Biochemist: The target is the bacterial molybdopterin synthase sulfur carrier subunit: MNHEPISEDIQITVKLFAIFQEILATDEMQITLASGTSVSQIFDRLVSQHPHLEKWRSLTRYAVNLNFAEPQTILKNGDEVALIPPVSGG

The starting binder is a nanobody, numbered sequentially along its chain: QVQLQESGGGLVQPGGSLRLSCAASGSDFRIKVTGWYRQVPGKERELVATITSSGETDFADSARGRFTISRGNAKNTVYLQMNNLKPEDTAVYYCWSLFVLGGMSDTWGQGTQVTVSS

Modelled complex:
């Protein structure tokens, strides 16, 4: 049964730290995303459930598999993403 | 396991300076980011400054131009130099670190009180 428009979804582990861990009340979540999704689009998923997070979007840094990543970095199945807390500006 | 040990807090007059230290200890870990947060009772913890393992730094607007963050010669020690301190800088300051030990994890220090008062 392979009727999905994109041939496969990807499974991403999101690690939450510092204030994100406190706000979301968890240290880790699994997210299913479409193939071709960028790391910053994880924030879209979080905001849909926690609208108050929108104000931190532009301040958030990302790490993919233990290395800092640009927001446009394309995710692969099994990637671990860390949301690194906002620094100043906003 | 990684443990963070803060020091350097205290009472200081407005316009004064303090230097906070954060030393990380443990085995087989590698630091990715170290940061300083602060918390005033009744308020959410806020980020003050960060430094990455490559030496990149960033600061909250309230700290920019007054505070600096640096890594010491001793492995896994980070300093926060706070100059021109103001009463609104009064808070408990927490060291926070993101590190690799097998997987990616974080930890917090116990906190050190900074009080800016005449």
């Amino acid at each position: 049964m392979n009727h999905e428009p994109i041939s496969e979804d990807i499974q991403i582990t999101v690690k939450l730290f510092a204030i994100f861990q406190e706000i979301l009340a968890t240290d880790e979540m699994q997210i299913t995303l479409a193939s071709g999704t960028s790391v910053s689009q994880i924030f879209d998923r979080l905001v849909s459930q926690h609208p108050h997070l929108e104000k931190w979007r532009s301040l958030t840094r990302y790490a993919v598999n233990l290395n800092f990543a640009e927001p446009q970095t394309i995710l692969k199945n099994g990637d671990e993403v860390a949301l690194i807390p906002p620094v100043s500006g906003g | 396991q990684v443990q963070l040990q803060e020091s350097g807090g205290g009472l200081v007059q407005p316009g004064g300076s303090l230097r906070l230290s954060c030393a990380a200890s443990g085995s087989d870990f590698r630091i990715k980011v170290t940061g300083w947060y602060r918390q005033v009772p009744g308020k959410e913890r806020e980020l003050v400054a960060t430094i990455t393992s490559s030496g990149e730094t960033d600061f909250a607007d309230s700290a920019r131009g007054r505070f600096t963050i640096s890594r010491g010669n001793a492995k896994n020690t980070v300093y926060l130099q706070m100059n021109n301190l103001k009463p609104e800088d009064t808070a408990v300051y927490y060291c926070w670190s993101l590190f690799v030990l097998g997987g990616m994890s974080d930890t917090w220090g116990q906190g050190t009180q900074v009080t800016v008062s005449s």

What is the site like?

Structural biologist: The target offers hydrophobic loop residues at Phe17 and Ala18, Leu66 and Phe68, and Pro85 through Val87. Ala63, Ala82 and Ile84 lie on strands, and polar residues include Lys15, Gln21, Glu22, Arg61, Asn67 and Ser88. All structures and outcomes here are predicted, not measured.

Biochemist: Trial 1 makes T52N/D58S in the binder's CDR2. What do the old residues touch?

Structural biologist: That is unknown, since the starting design has no reliable placement on the target. The pair is predicted to be deleterious. The variant cannot be placed either, so no contacts explain it.

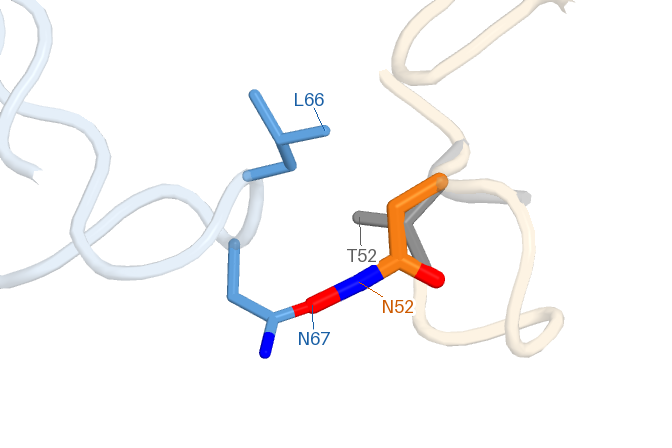
T52N near target Leu66 and Asn67, with the old binder laid onto the new pose; old side chains are gray, new ones orange and target residues blue. Throughout, dashed lines are the polar contacts of just the one model drawn; a bond that most other predictions lack is treated as absent in the text.

Biochemist: Trial 2 is D106W, exchanging a CDR3 acid with no known partner for a large aromatic.

Structural biologist: This is computed to be unfavorable. The pose stays uncertain, and added bulk here does not appear to supply an anchor.

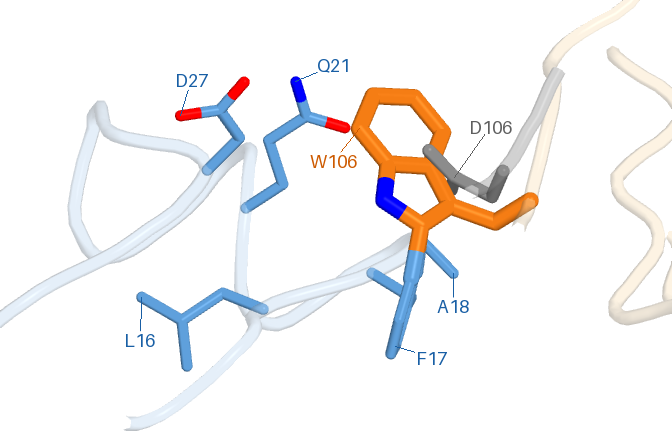
D106W with target Phe17, Ala18 and Gln21.

Biochemist: And trial 3, T52M/D106M, with flexible hydrophobic chains at two of those unplaced positions?

Structural biologist: Together they are predicted to be deleterious. Without a dependable pose, I cannot tell which methionine costs more.

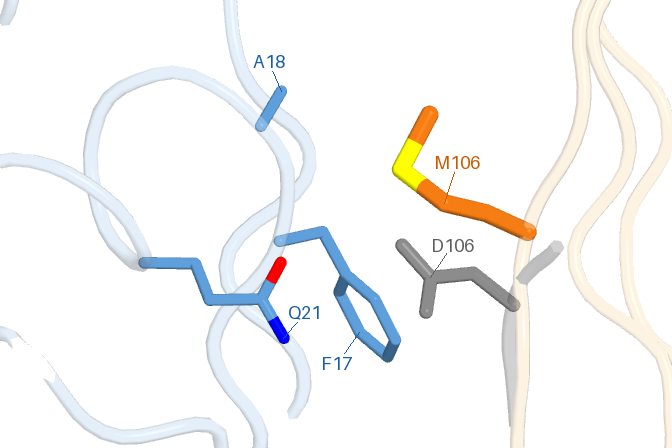
D106M with target Phe17, Ala18 and Gln21.

Biochemist: Trial 4 tries S105M in CDR3, where the serine has no established contact.

Structural biologist: The swap is predicted to be neutral, and the binder's position is still unresolved. The starting design remains the running best.

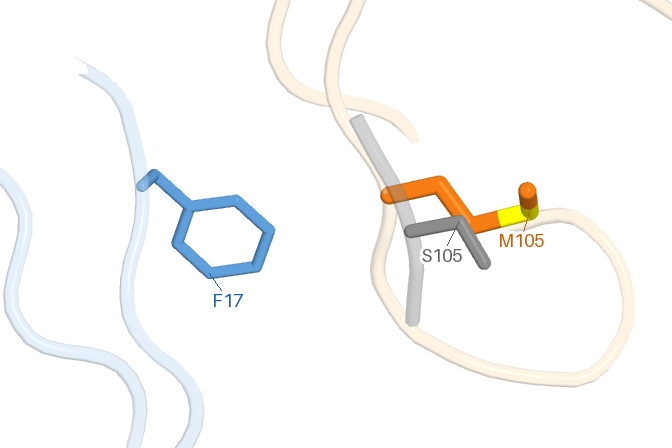
S105M beside target Phe17.

Biochemist: Trial 5 combines K32F/D58S/S105H, one swap per CDR, again at residues without known partners.

Structural biologist: The combination is predicted to be strongly beneficial and becomes the running best. A credible pose emerges, with binder Phe32 against target Ala63, Leu66, Asn67, Phe68 and Ile84. Binder Ser58 grazes target Val87, and binder His105 brushes target Phe17. An aromatic ring probably suits that largely nonpolar patch better than a charged lysine, though the swaps are not separated.

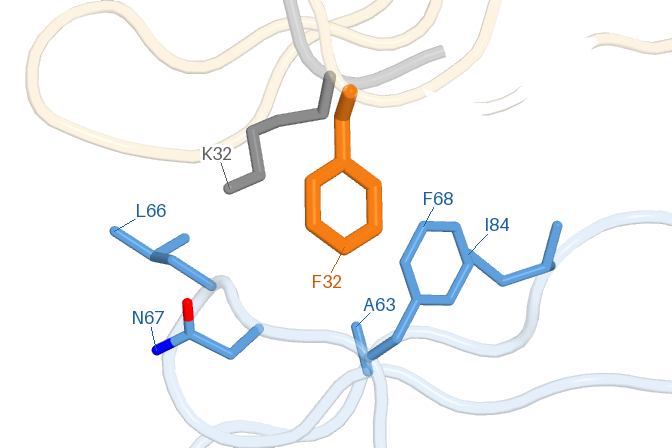
K32F among target Ala63, Leu66, Asn67, Phe68 and Ile84.

Biochemist: Trial 6 is F32Y/G103A. Phe32 occupies that patch, while Gly103 in CDR3 just skims target Leu66.

Structural biologist: These are computed to be highly unfavorable, and the pose becomes unreliable. The tyrosine hydroxyl may be hard to bury, or the loop may need glycine's flexibility.

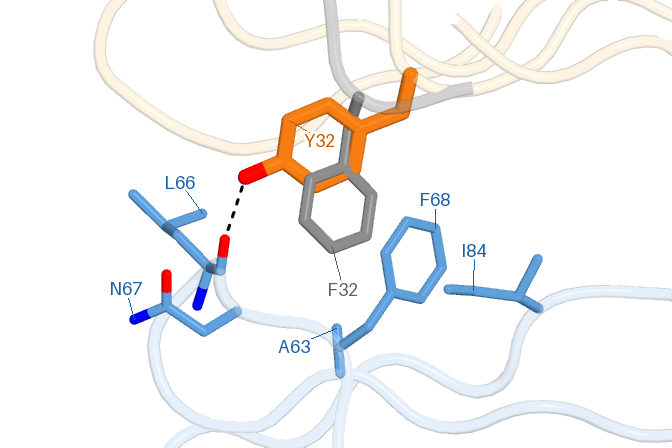
F32Y with target Ala63, Leu66, Phe68 and Ile84.

Biochemist: What about trial 7, F32L/T52W? Binder Phe32 and Thr52 both lean on target Phe68.

Structural biologist: The pair is predicted to be severely deleterious, leaving no trustworthy pose. Leucine may underfill the space the ring occupied, and tryptophan may crowd the threonine's place.

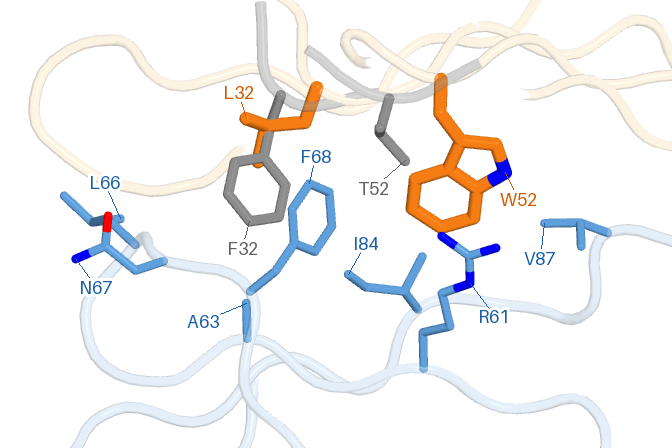
F32L/T52W with target Arg61, Leu66, Phe68 and Ile84.

Biochemist: Trial 8 lengthens a CDR3 acid by one methylene, D106E. The aspartate rests against target Phe17.

Structural biologist: That swap is computed to be highly favorable and joins the running best. Binder Glu106 keeps the Phe17 contact and adds hydrogen bonds to target Gln21 and the backbone of target Ala18. The longer chain probably brings the carboxylate within reach of those donors.

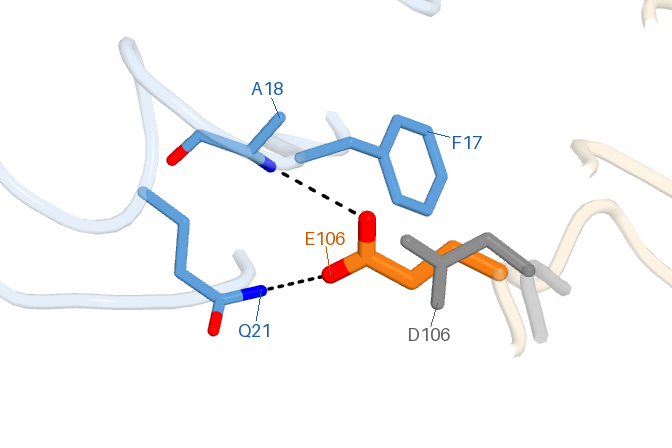
D106E with target Phe17, Ala18 and Gln21.

Biochemist: Trial 9 is R30A/F32L/E106K. Arg30 in CDR1 hydrogen-bonds to the backbone of target Leu66, and Phe32 and Glu106 have the contacts just described.

Structural biologist: This set is predicted to be strongly deleterious, and the binder can no longer be placed with confidence. It removes a donor, shrinks a hydrophobic side chain and reverses a charge, any of which could matter.

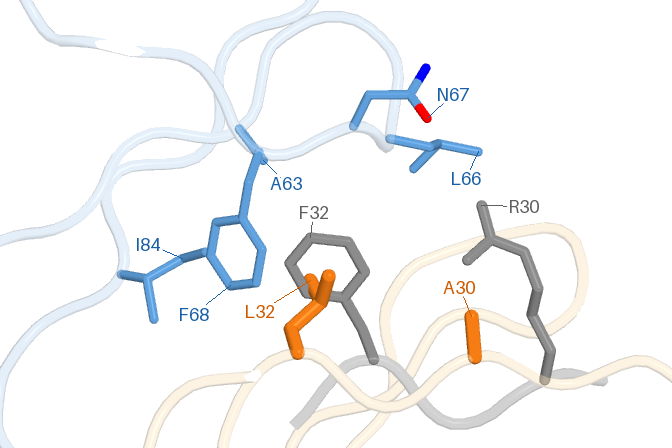
F32L and R30A with target Leu66, Asn67 and Phe68.

Biochemist: In trial 10, W96D/H105Y changes two CDR3 residues. Trp96 lies against target Pro85, and His105 lightly touches target Phe17.

Structural biologist: They are computed to be very unfavorable, with no clear pose remaining. Aromatic rings often stack well on proline, so a small acid plausibly fits poorly there. The tyrosine may also contribute.

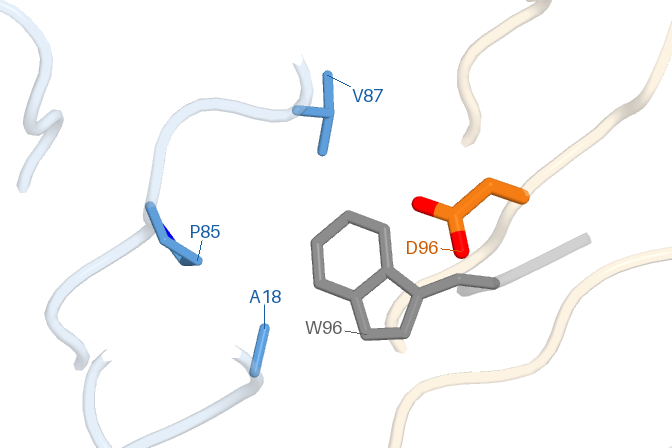
W96D with target Ala18, Pro85 and Val87.

Biochemist: Trial 11 is E106R alone, replacing the glutamate that meets target Phe17, Ala18 and Gln21.

Structural biologist: It is predicted to be strongly deleterious, and confidence in the pose is lost. Arginine has length but cannot accept hydrogen bonds as a carboxylate does. Alongside the aspartate and tryptophan results, this suggests the position needs both reach and an acceptor.

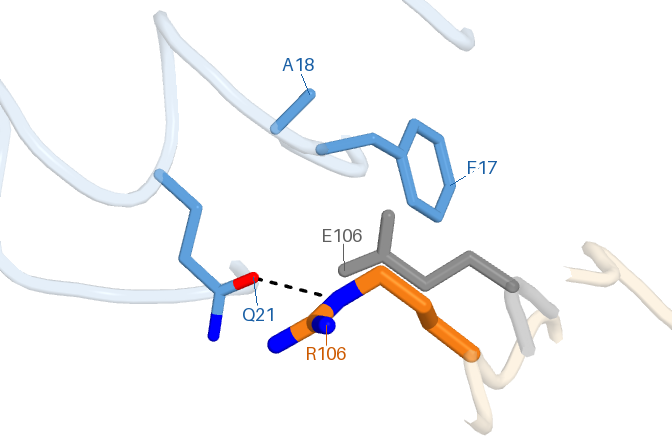
E106R with target Phe17, Ala18 and Gln21.

Biochemist: Trial 12 makes T52E/W96M/V100W. Those binder residues contact target Phe68, Pro85 and Leu66, respectively, with Val100 in CDR3.

Structural biologist: The trio is computed to be highly unfavorable and gives no dependable pose. A charge beside a phenyl ring, a lost aromatic face and extra bulk are all possible causes.

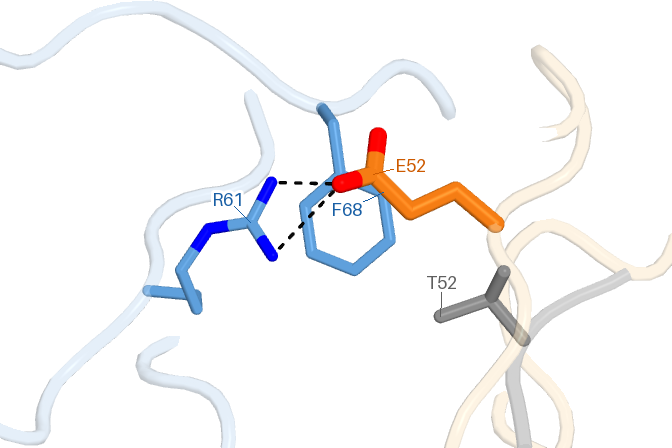
T52E with target Arg61 and Phe68.

Biochemist: Trial 13 is F32L/S58D/E106D. In the running best, Phe32 fills its patch, Ser58 now sits against target Val87, and Glu106 makes its hydrogen bonds.

Structural biologist: The combination is predicted to be severely deleterious. Binder Leu32 retains only target Phe68, Asp58 has no consistent partner, and Asp106 touches target Phe17 without the hydrogen bonds. Binder Met104 gains target Ala82, but framework residues Glu46, Leu47 and Ala60 lose contacts with target Ser88. The shorter chains at 32 and 106 may loosen the whole interface.

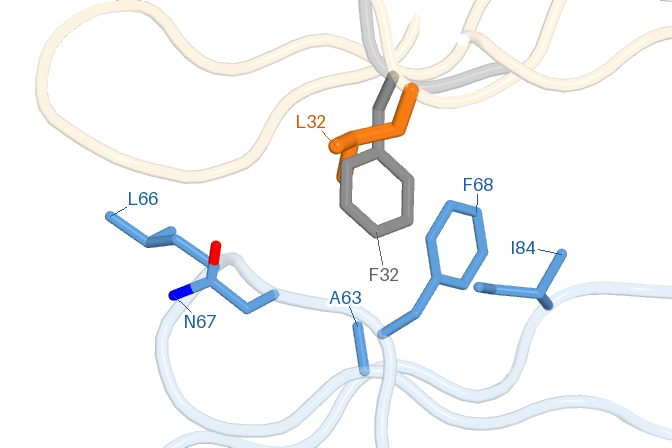
F32L with target Ala63, Leu66, Asn67, Phe68 and Ile84.

Biochemist: Trial 14 brings F32Y/E56N/L98M. Besides Phe32 in its patch, that changes CDR2's Glu56, salt-bridged to target Arg61, and CDR3's Leu98, which contacts target Phe17.

Structural biologist: These swaps are computed to be very unfavorable, and the placement turns uncertain. Asparagine cannot keep the ion pair, and the tyrosine hydroxyl is again a suspect, but neither is isolated.

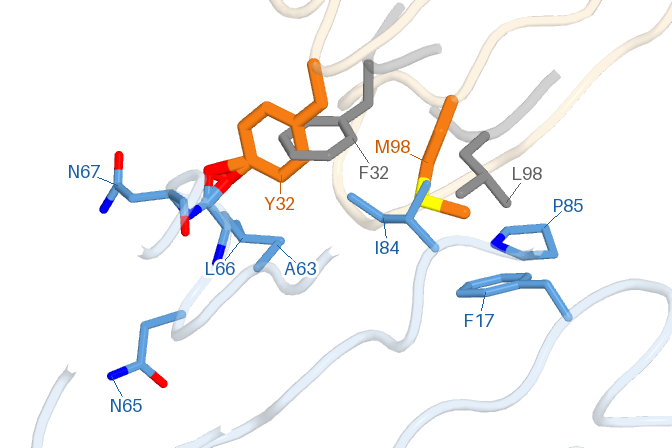
F32Y and L98M with target Phe17, Ala63, Leu66 and Ile84.

Biochemist: Trial 15, T52S, trims a methyl from the threonine beside target Phe68.

Structural biologist: It is predicted to be neutral and is not kept. Binder Ser52 still touches target Phe68, so the methyl seems dispensable. Elsewhere, binder Met104 picks up target Ala82 while binder Phe32 loses target Leu66.

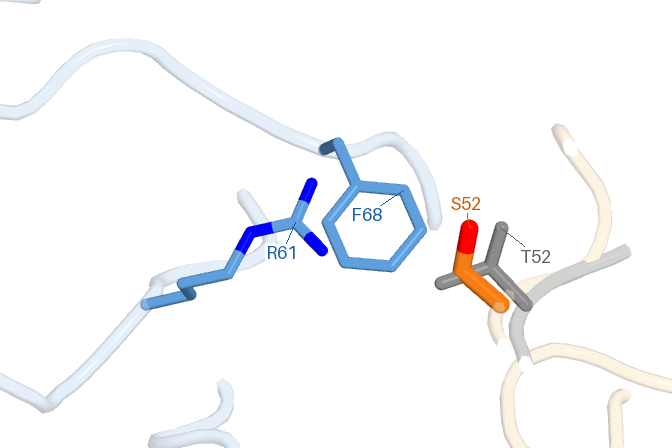
T52S with target Arg61 and Phe68.

Biochemist: Trial 16 is S58D/L101R. Ser58 contacts target Val87, and Leu101 in CDR3 has no lasting target contact.

Structural biologist: The pair is predicted to be beneficial and becomes the running best. Binder Asp58 stays against target Val87, Arg101 finds no steady partner, and Phe32 loses target Leu66. These contacts do not explain the gain. They do suggest that S58D was not the main problem in trial 13.

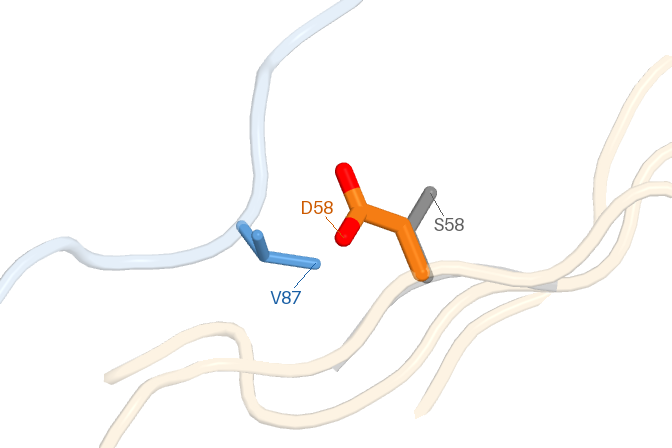
S58D beside target Val87.

Biochemist: Trial 17 is F32L/D58N. Phe32 now contacts target Ala63, Asn67, Phe68 and Ile84, and Asp58 meets target Val87.

Structural biologist: This is computed to be highly unfavorable. Binder Leu32 touches only target Leu66, and Asn58 merely grazes target Arg61. In the framework, Arg45 loses its salt bridge to target Glu22, and Leu47 loses target Pro85 and a hydrogen bond to target Ser88. Leucine may seat the binder less well, although the lost charge at 58 could share responsibility.

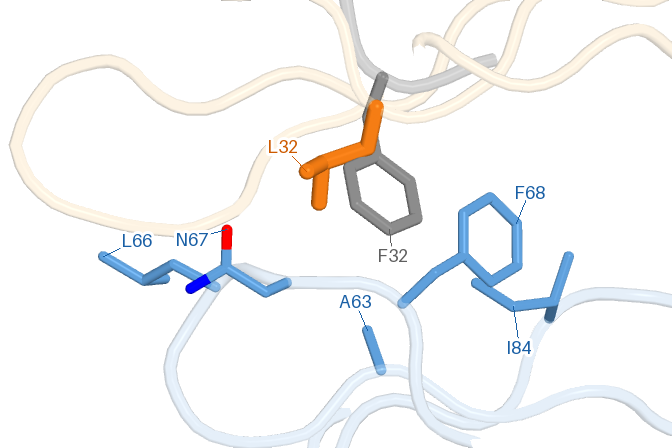
F32L with target Ala63, Leu66, Asn67, Phe68 and Ile84.

Biochemist: Which design is best overall?

Structural biologist: The one from trial 16, carrying K32F/L101R/S105H/D106E, with Asp58 restored: QVQLQESGGGLVQPGGSLRLSCAASGSDFRIFVTGWYRQVPGKERELVATITSSGETDFADSARGRFTISRGNAKNTVYLQMNNLKPEDTAVYYCWSLFVRGGMHETWGQGTQVTVSS

It is computed to be far more favorable than the start, with a confidently predicted interface.

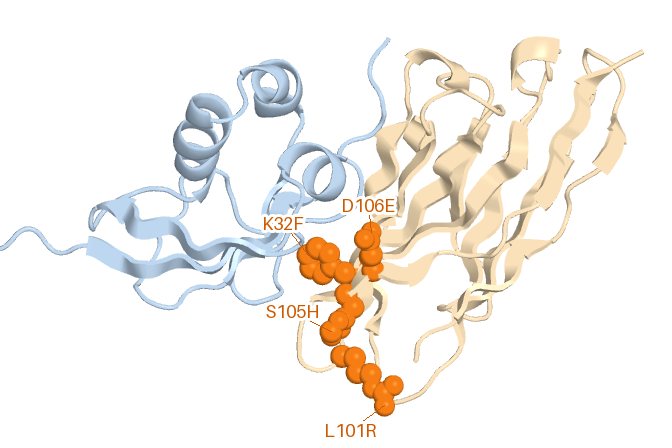
The final complex, with the target pale blue, the binder pale orange and side chains that differ from the start as orange spheres.

Biochemist: So what does this target want from a binder?

Structural biologist: The predictions favor hydrophobic coverage with well-placed polar partners. Binder Phe32 covers target Ala63, Asn67, Phe68 and Ile84, and a small residue at 52 adjoins Phe68. In CDR3, Trp96 meets target Pro85, Leu98 and Met104 meet target Phe17, and Val100 and Met104 meet target Leu66. Glutamate at 106 has the clearest single-swap support, although the final model shows only its Phe17 contact, without the earlier hydrogen bonds.

Binder Glu56 and Arg45 pair with target Arg61 and Glu22. Binder Arg30 hydrogen-bonds to the backbone of target Leu66, and the backbone of binder Met104 to target Lys15. The framework matters too: Tyr37 touches target Ala18, while Glu46, Leu47 and Ala60 join CDR2's Asp58 along the target's Pro85 to Ser88 stretch.

The predictions argue against arginine or tryptophan at binder position 106. They also disfavor leucine or tyrosine at 32, large residues at 52 and replacing Trp96, though those swaps appear only in combinations. They favor keeping a plain phenyl ring at 32 and the longer acid at 106.